# Side-chain swaps in a minibinder against a RidA family protein

The target is a RidA family protein from Rhodoligotrophos.

Target sequence: MTVQRVNPPTMMKPFGSYCQATRRGNIVATAGVAAIDKDGKIVGGNDIEAQTRATLDNLRYALESVGASLADVLKVTVFITDFANYKGFNKAFDEYFANNPPARATVRADLVLKELLIEIDAIAVVA

Starting binder: DSYKEIYLRADRFARRRFGAEVEEMVEEDGIYRFWFRSRGRFYRLVYNQRTRRWSVREVPDNR

Predicted starting complex, target first:
């Protein structure tokens, strides 16, 4: 099985040696995605719920670009800049995953752009 | 050629020859496909890493 690598038109053009999504057979991985639109503009302001929703929309775009969906996600890793935002993050996360909760790790980390509050990556498996 | 070199060459080609930026990339098995729009037309640029050949053609805008 070869690896498919995709940068979909719905997401920011990556700078560097990475792409937004990969797939080999039925196994899918995404880049770390954040609240950044296709033009590289940070969206959602200083609002963890808004940023989480934008981040998860980007996660969906990356997954869909290789034929997966949020329901296929087995594992996410969540990077959050401030644990004070944990409750708001969870509220928005539930909007996307309540019926199909993935395995999850959540850690505090600084992100590459100071305005970003959250970054998420995923591993998915398609039947 | 490395992934980064191939992507940068594709983006430079779209910019210099068509005044455009690459919008989408799909790679599999050493075949790189890039899409971009220029002057109301839609193009696919293909690089075959095995043969090291580039080609471009206008395609229907349905992506």
């Amino acid at each position: 099985m070869t690896v498919q690598r995709v940068n979909p038109p719905t997401m920011m053009k990556p700078f560097g040696s990475y792409c937004q999504a990969t797939r080999r057979g039925n196994i899918v991985a995404t880049a770390g995605v954040a609240a950044i639109d296709k033009d590289g503009k940070i969206v959602g302001g200083n609002d963890i719920e808004a940023q989480t929703r934008a981040t998860l929309d980007n996660l969906r775009y990356a997954l869909e670009s290789v034929g997966a969906s949020l329901a296929d996600v087995l594992k996410v890793t969540v990077f959050i800049t401030d644990f004070a935002n944990y409750k708001g993050f969870n509220k928005a996360f539930d909007e996307y995953f309540a019926n199909n909760p993935p395995a999850r790790a959540t850690v505090r980390a600084d992100l590459v752009l100071k305005e970003l509050l959250i970054e998420i990556d995923a591993i998915a498996v398609v039947a | 050629d490395s992934y980064k070199e191939i992507y940068l060459r594709a983006d430079r080609f779209a910019r210099r020859r068509f005044g455009a930026e690459v919008e989408e990339m799909v790679e599999e098995d050493g075949i790189y496909r890039f899409w971009f729009r220029s002057r109301g037309r839609f193009y696919r640029l293909v690089y075959n890493q095995r043969t090291r050949r580039w080609s471009v053609r206008e395609v229907p805008d349905n992506r």

All structures and changes in binding described here come from computation, not from measurement.

(1) The starting binder, as first parent, receives Tyr3 to Phe in helix 1 and Val26 to Ile in strand 1. Predicted affinity falls. In the parent, Tyr3 hydrogen-bonds to target Asn7 and the backbone of target Tyr18, while Val26 rests against target Val6. Loss of the tyrosine hydroxyl is a plausible cause, but the swaps are not separated and the new complex cannot be modelled reliably.

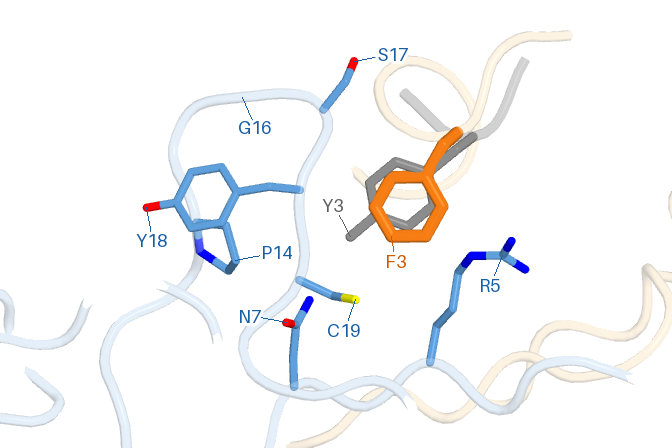
Binder Tyr3 to Phe near target Asn7, Ser17 and Tyr18, with the old side chain gray, the new one orange and target residues blue. Here and below, any dashes link polar atoms that lie close in one sampled model; the text goes by what most predictions agree on, which may be fewer bonds.

(2) Glu24 to Asp, in strand 1, is strongly disfavored by the calculation. The glutamate lies against target Pro9, whereas the variant has no dependable placement. Because the charge is unchanged, the shorter side chain may simply fail to cover the proline ring.

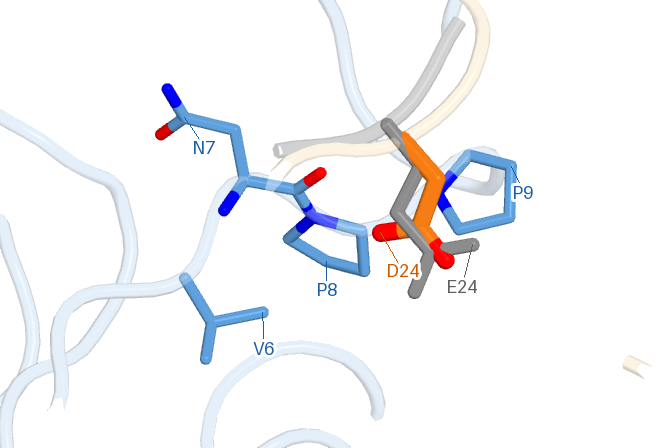
Binder Glu24 to Asp beside target Pro8 and Pro9.

(3) Glu21 to Asp, in a loop, and Glu24 to Pro are together predicted to destabilize the complex severely. The parent's Glu21 forms a salt bridge with target Lys13, and the new contacts are uncertain. Proline could distort the strand just where binder Met25 pairs with the target backbone.

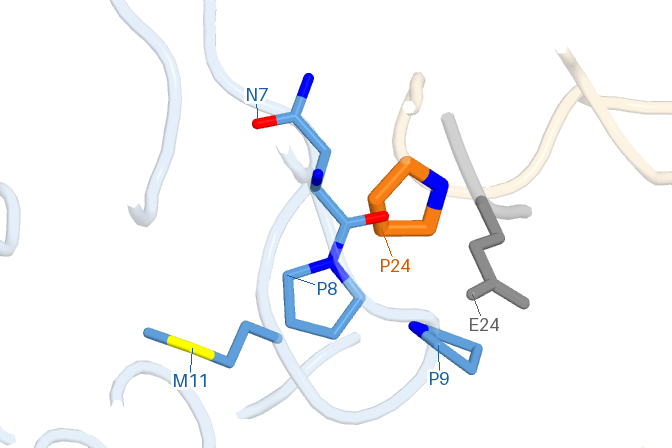
Binder Glu24 to Pro, superposed on the parent's pose, near target Asn7, Pro8 and Pro9.

(4) With Glu24 to Ile and Met25 to Thr, predicted affinity falls sharply. The parent's Met25 lies along target Arg5, Val6 and Asn7, bonding backbone to backbone with the last. Threonine may be too short for that packing, although no trustworthy structure emerges and either swap could be responsible.

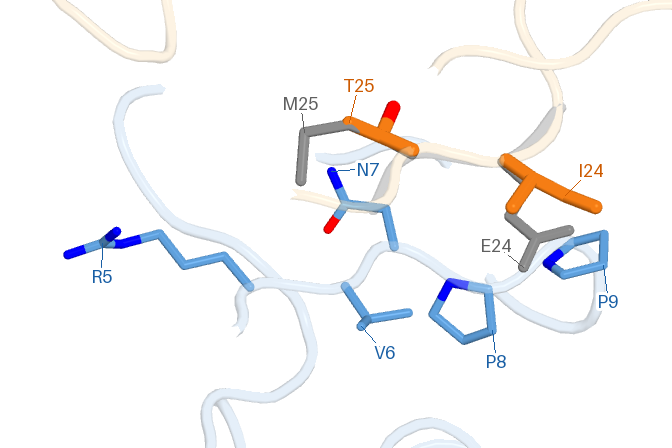
Binder Glu24 to Ile and Met25 to Thr, superposed on the parent's pose, along target Arg5 through Pro9.

(5) A design with Lys4 to Tyr, in helix 1, is predicted to bind more tightly. Lysine only grazes target Ser17, but tyrosine settles against target Phe15 and Gly16, and binder Tyr7 gains contact with target Pro14. A broad ring probably covers this target loop better than a flexible, charged chain. This design becomes the parent.

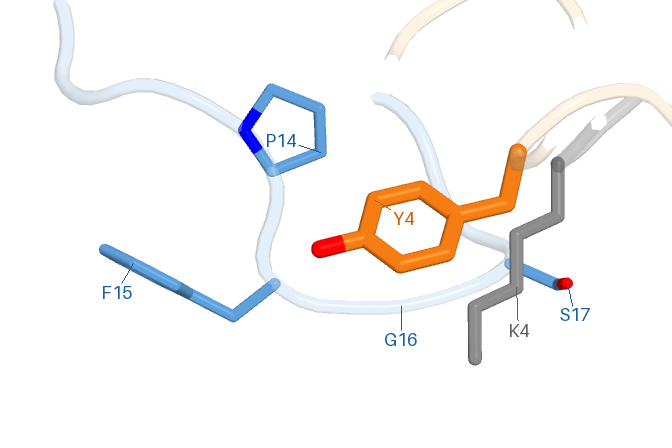
Binder Lys4 to Tyr beside target Pro14, Phe15, Gly16 and Ser17.

(6) Phe13 to Tyr, also in helix 1, leaves predicted affinity essentially unchanged. Neither ring makes lasting contact with the target, so the added hydroxyl has no evident partner there. The swap is not retained.

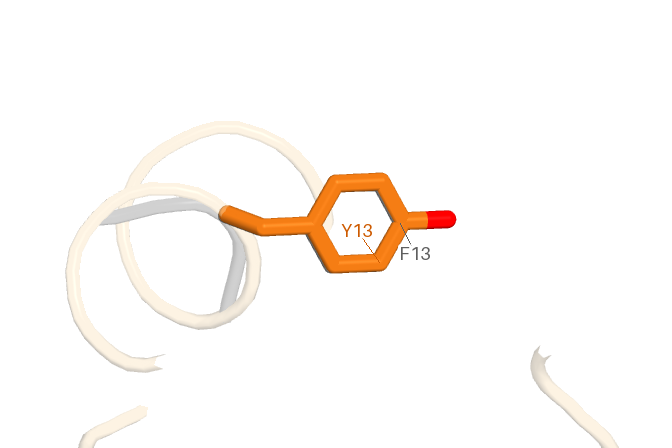
Binder Phe13 to Tyr, with no target residue close enough to show.

(7) Glu21 to Asp with Glu27 to Leu, in strand 1, is neutral in the calculation. Aspartate preserves the salt bridge to target Lys13. Leucine keeps the backbone hydrogen bond to target Arg5 and trades a salt bridge with that residue for packing, which may compensate. The parent stands.

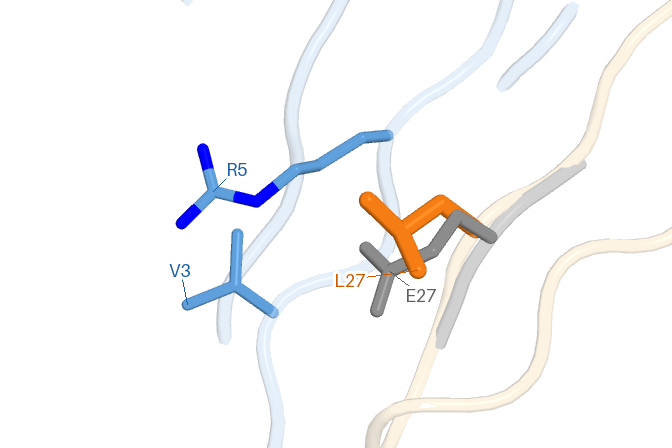
Binder Glu27 to Leu near target Val3 and Arg5.

(8) Combining Glu24 to Leu with Arg33 to Thr, in strand 2, outperforms the parent in silico. Leucine still meets target Pro9 and plausibly suits its nonpolar ring better, while binder position 33 has no stable contact before or after. Binder Tyr3 adds packing with target Arg5 and Cys19, and binder Tyr4 gains a backbone hydrogen bond with target Ser17. The bond from binder Tyr3 to target Tyr18 disappears, as does the salt bridge from binder Asp11 to target Lys13. Both swaps are carried forward, their separate shares unknown.

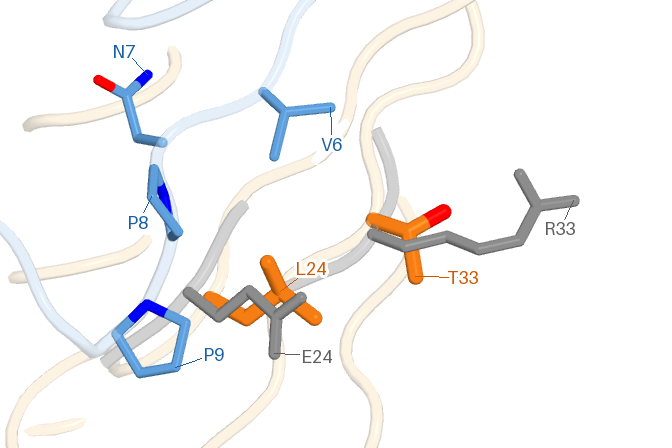
Binder Glu24 to Leu and Arg33 to Thr, with target Val6 through Pro9.

(9) Ser2 to Thr, in the loop before helix 1, has no appreciable effect on predicted binding. Either residue merely brushes target Ser17, and the parent keeps serine.

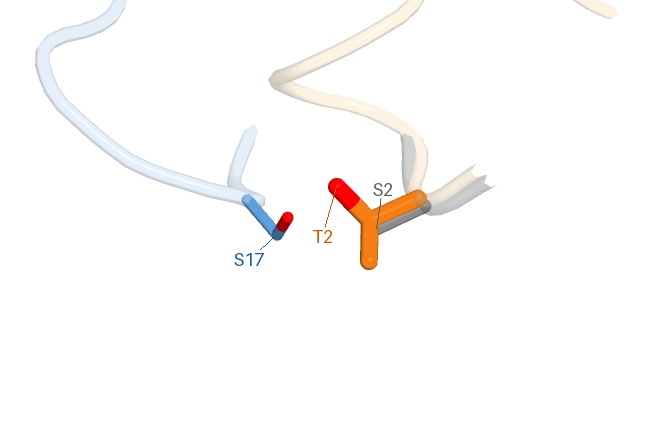
Binder Ser2 to Thr beside target Ser17.

(10) Tyr7 to Gln in helix 1, paired with Glu23 to Ala in strand 1, lowers predicted affinity greatly. Glutamine hydrogen-bonds to target Asn7 in place of the ring's packing against target Lys13 and Pro14, and binder Tyr3 loses its own bond to that asparagine. Binder positions 23 and 4 also lose their backbone hydrogen bonds with target Lys13 and Ser17, respectively. Added salt bridges to the lysine apparently cannot compensate.

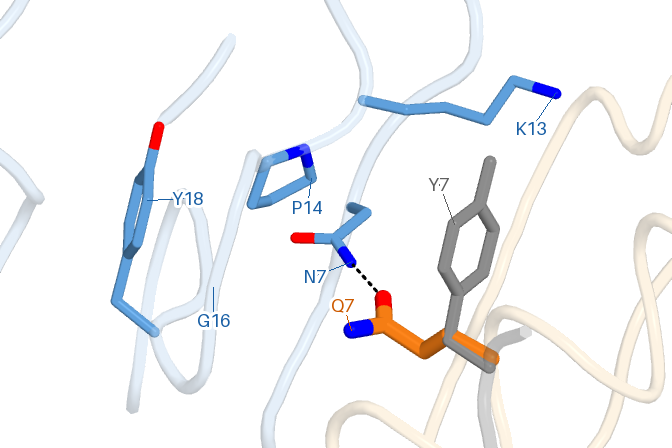
Binder Tyr7 to Gln among target Asn7, Lys13 and Pro14.

(11) The pair Glu23 to Leu and Glu27 to Met is predicted to bind far more weakly. Binder position 23 loses its backbone hydrogen bond with target Lys13, and methionine replaces the salt bridge to target Arg5 with packing. Binder Tyr3 also loses contact with target Arg5 and Cys19, and binder Tyr4 its bond with target Ser17, suggesting a wider shift.

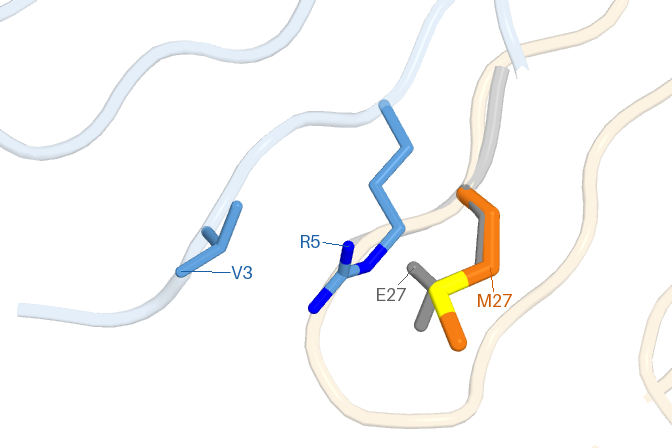
Binder Glu27 to Met near target Val3 and Arg5.

(12) Tyr7 to Gln alone underperforms in silico, though less than design 10. Again the packing against target Lys13 and Pro14 is lost, and glutamine takes over from binder Tyr3 as the partner of target Asn7. The ring seems worth more than the salt bridges gained at the target lysine, and the alanine may have deepened the earlier loss.

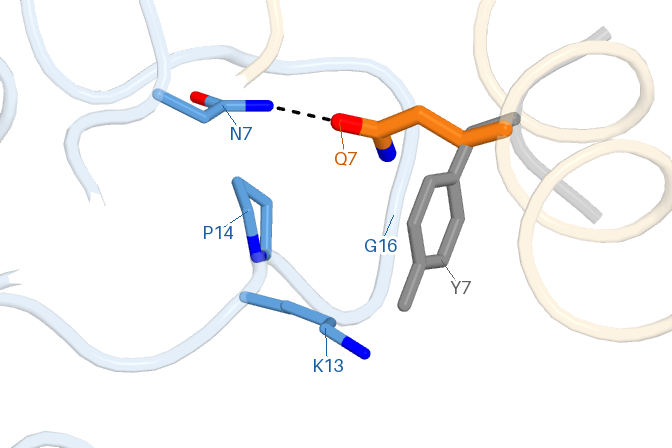
Binder Tyr7 to Gln with target Asn7, Lys13, Pro14 and Gly16.

(13) For Glu23 to Leu alone, predicted affinity holds steady. The backbone hydrogen bond with target Lys13 survives, so it does not require glutamate. The loss in design 11 therefore probably stems from binder Met27 or the combination, although the contacts do not explain why leucine is tolerated at position 27 in design 7. The parent is unchanged.

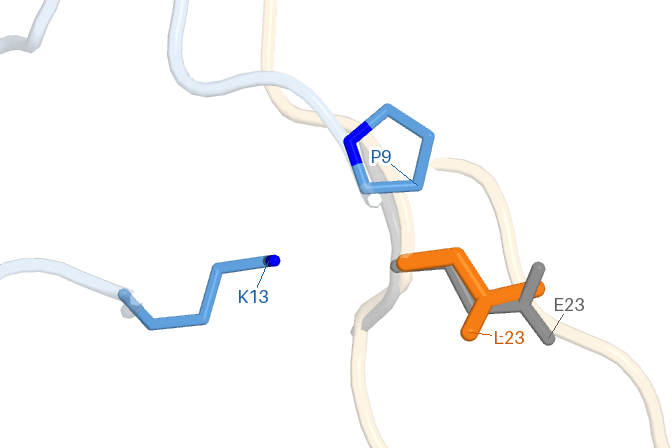
Binder Glu23 to Leu near target Pro9 and Lys13.

(14) Tyr7 to Phe with Trp35 to Tyr, in strand 2, is neither favored nor disfavored by the calculation. Phenylalanine maintains the packing against target Lys13 and Pro14, implying that the ring matters more than its hydroxyl. Binder position 35 has no persistent target contact, and neither swap is kept.

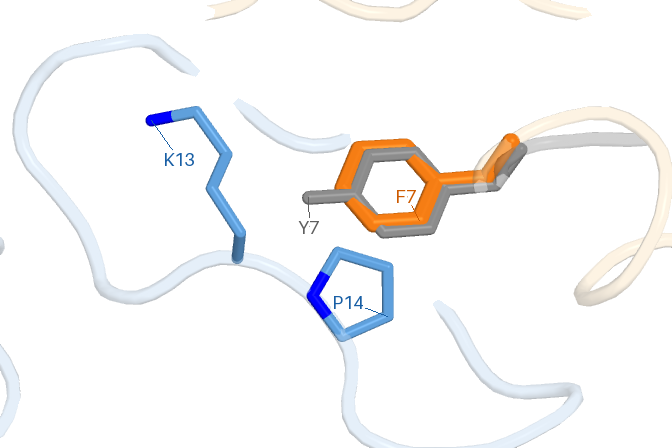
Binder Tyr7 to Phe beside target Lys13 and Pro14.

(15) Ala14 to Val in helix 1 and Arg63 to Tyr at the C terminus are jointly predicted to stabilize the complex. Unlike arginine, the tyrosine rests against target Pro9, while binder position 14 remains without steady contact. Binder Tyr3 loses its packing with target Tyr18. Fuller burial of the proline could explain the gain, but an effect of valine within the binder is not excluded. Both swaps enter the parent.

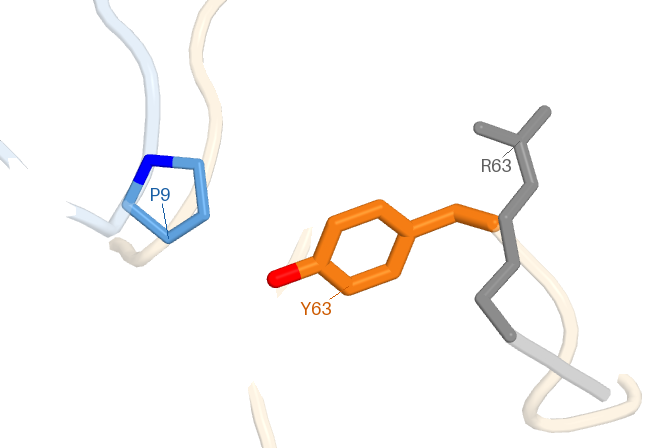
Binder Arg63 to Tyr near target Pro9, with the old binder superposed on the new pose.

(16) Tyr7 to Phe with Leu24 to Gly is heavily disfavored by the calculation. Phenylalanine keeps its contacts, as in design 14, which points to glycine as the likelier cause. Target Pro9 loses its packing with both binder position 24 and binder Tyr63, and the backbone hydrogen bond between binder Glu23 and target Lys13 breaks. Glycine may also loosen the strand.

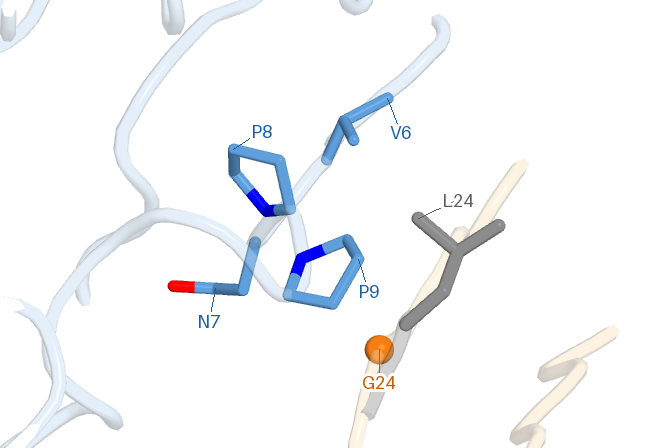
Binder Leu24 to Gly along target Val6 through Pro9.

(17) After Glu23 to Asp and Val26 to Leu, predicted affinity falls steeply. Aspartate lacks the backbone hydrogen bond with target Lys13, leucine only skims target Val6, and binder Met25 no longer packs against target Asn7. Poorer seating of the strand is a reasonable inference, but neither swap is isolated.

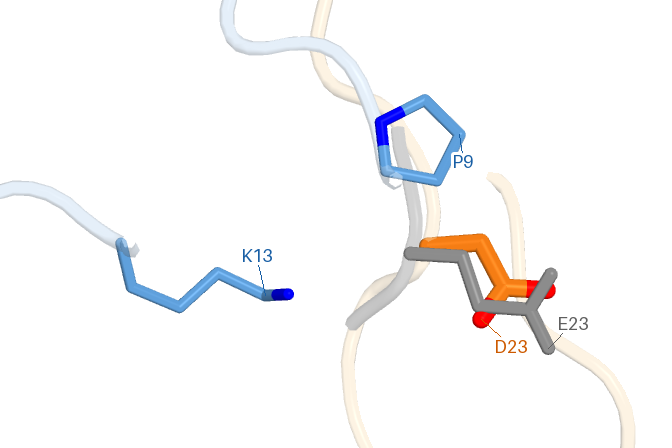
Binder Glu23 to Asp near target Pro9 and Lys13.

Design 15 is the best overall, carrying Lys4 to Tyr, Ala14 to Val, Glu24 to Leu, Arg33 to Thr and Arg63 to Tyr. Its interface is modelled with confidence, and it is predicted to bind far more tightly than the starting binder.

Final binder: DSYYEIYLRADRFVRRRFGAEVELMVEEDGIYTFWFRSRGRFYRLVYNQRTRRWSVREVPDNY

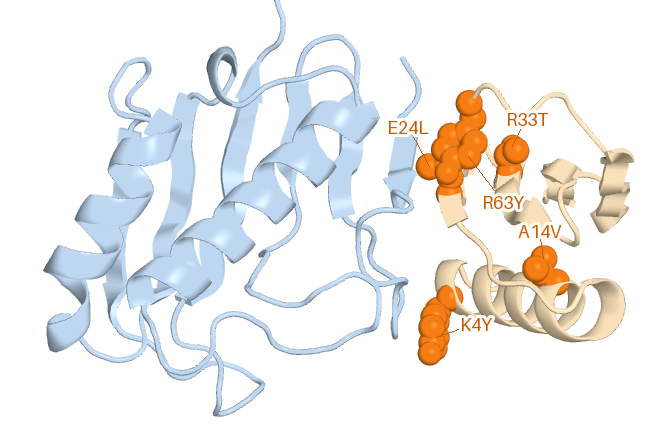
The whole final complex, with the target pale blue, the binder pale orange and side chains that differ from the start as orange spheres.

The predictions favor a binder that pairs a strand with the target's N-terminal strand and covers the following loop with rings. Binder Met25 and Glu27 make backbone hydrogen bonds with target Asn7 and Arg5, binder Val26 meets target Val6, and binder Glu28 and Asp29 reach target Thr2. On the binder helix, the preferred side chains are tyrosine at position 3, bonding to target Asn7, tyrosine at position 4, covering target Pro14 through Ser17, and tyrosine or phenylalanine at position 7, against target Lys13 and Pro14. Target Pro9 appears best served by nonpolar surface, supplied here by binder Leu24 and Tyr63. Binder position 23 accepts glutamate or leucine where its backbone hydrogen bond with target Lys13 persists.

The calculations argue against glutamine at binder position 7, against aspartate and probably glycine or proline at position 24, and against giving up ring packing for salt bridges to target Lys13. Paired swaps within binder positions 23 through 27 also warrant caution, since every such pair tried is strongly disfavored.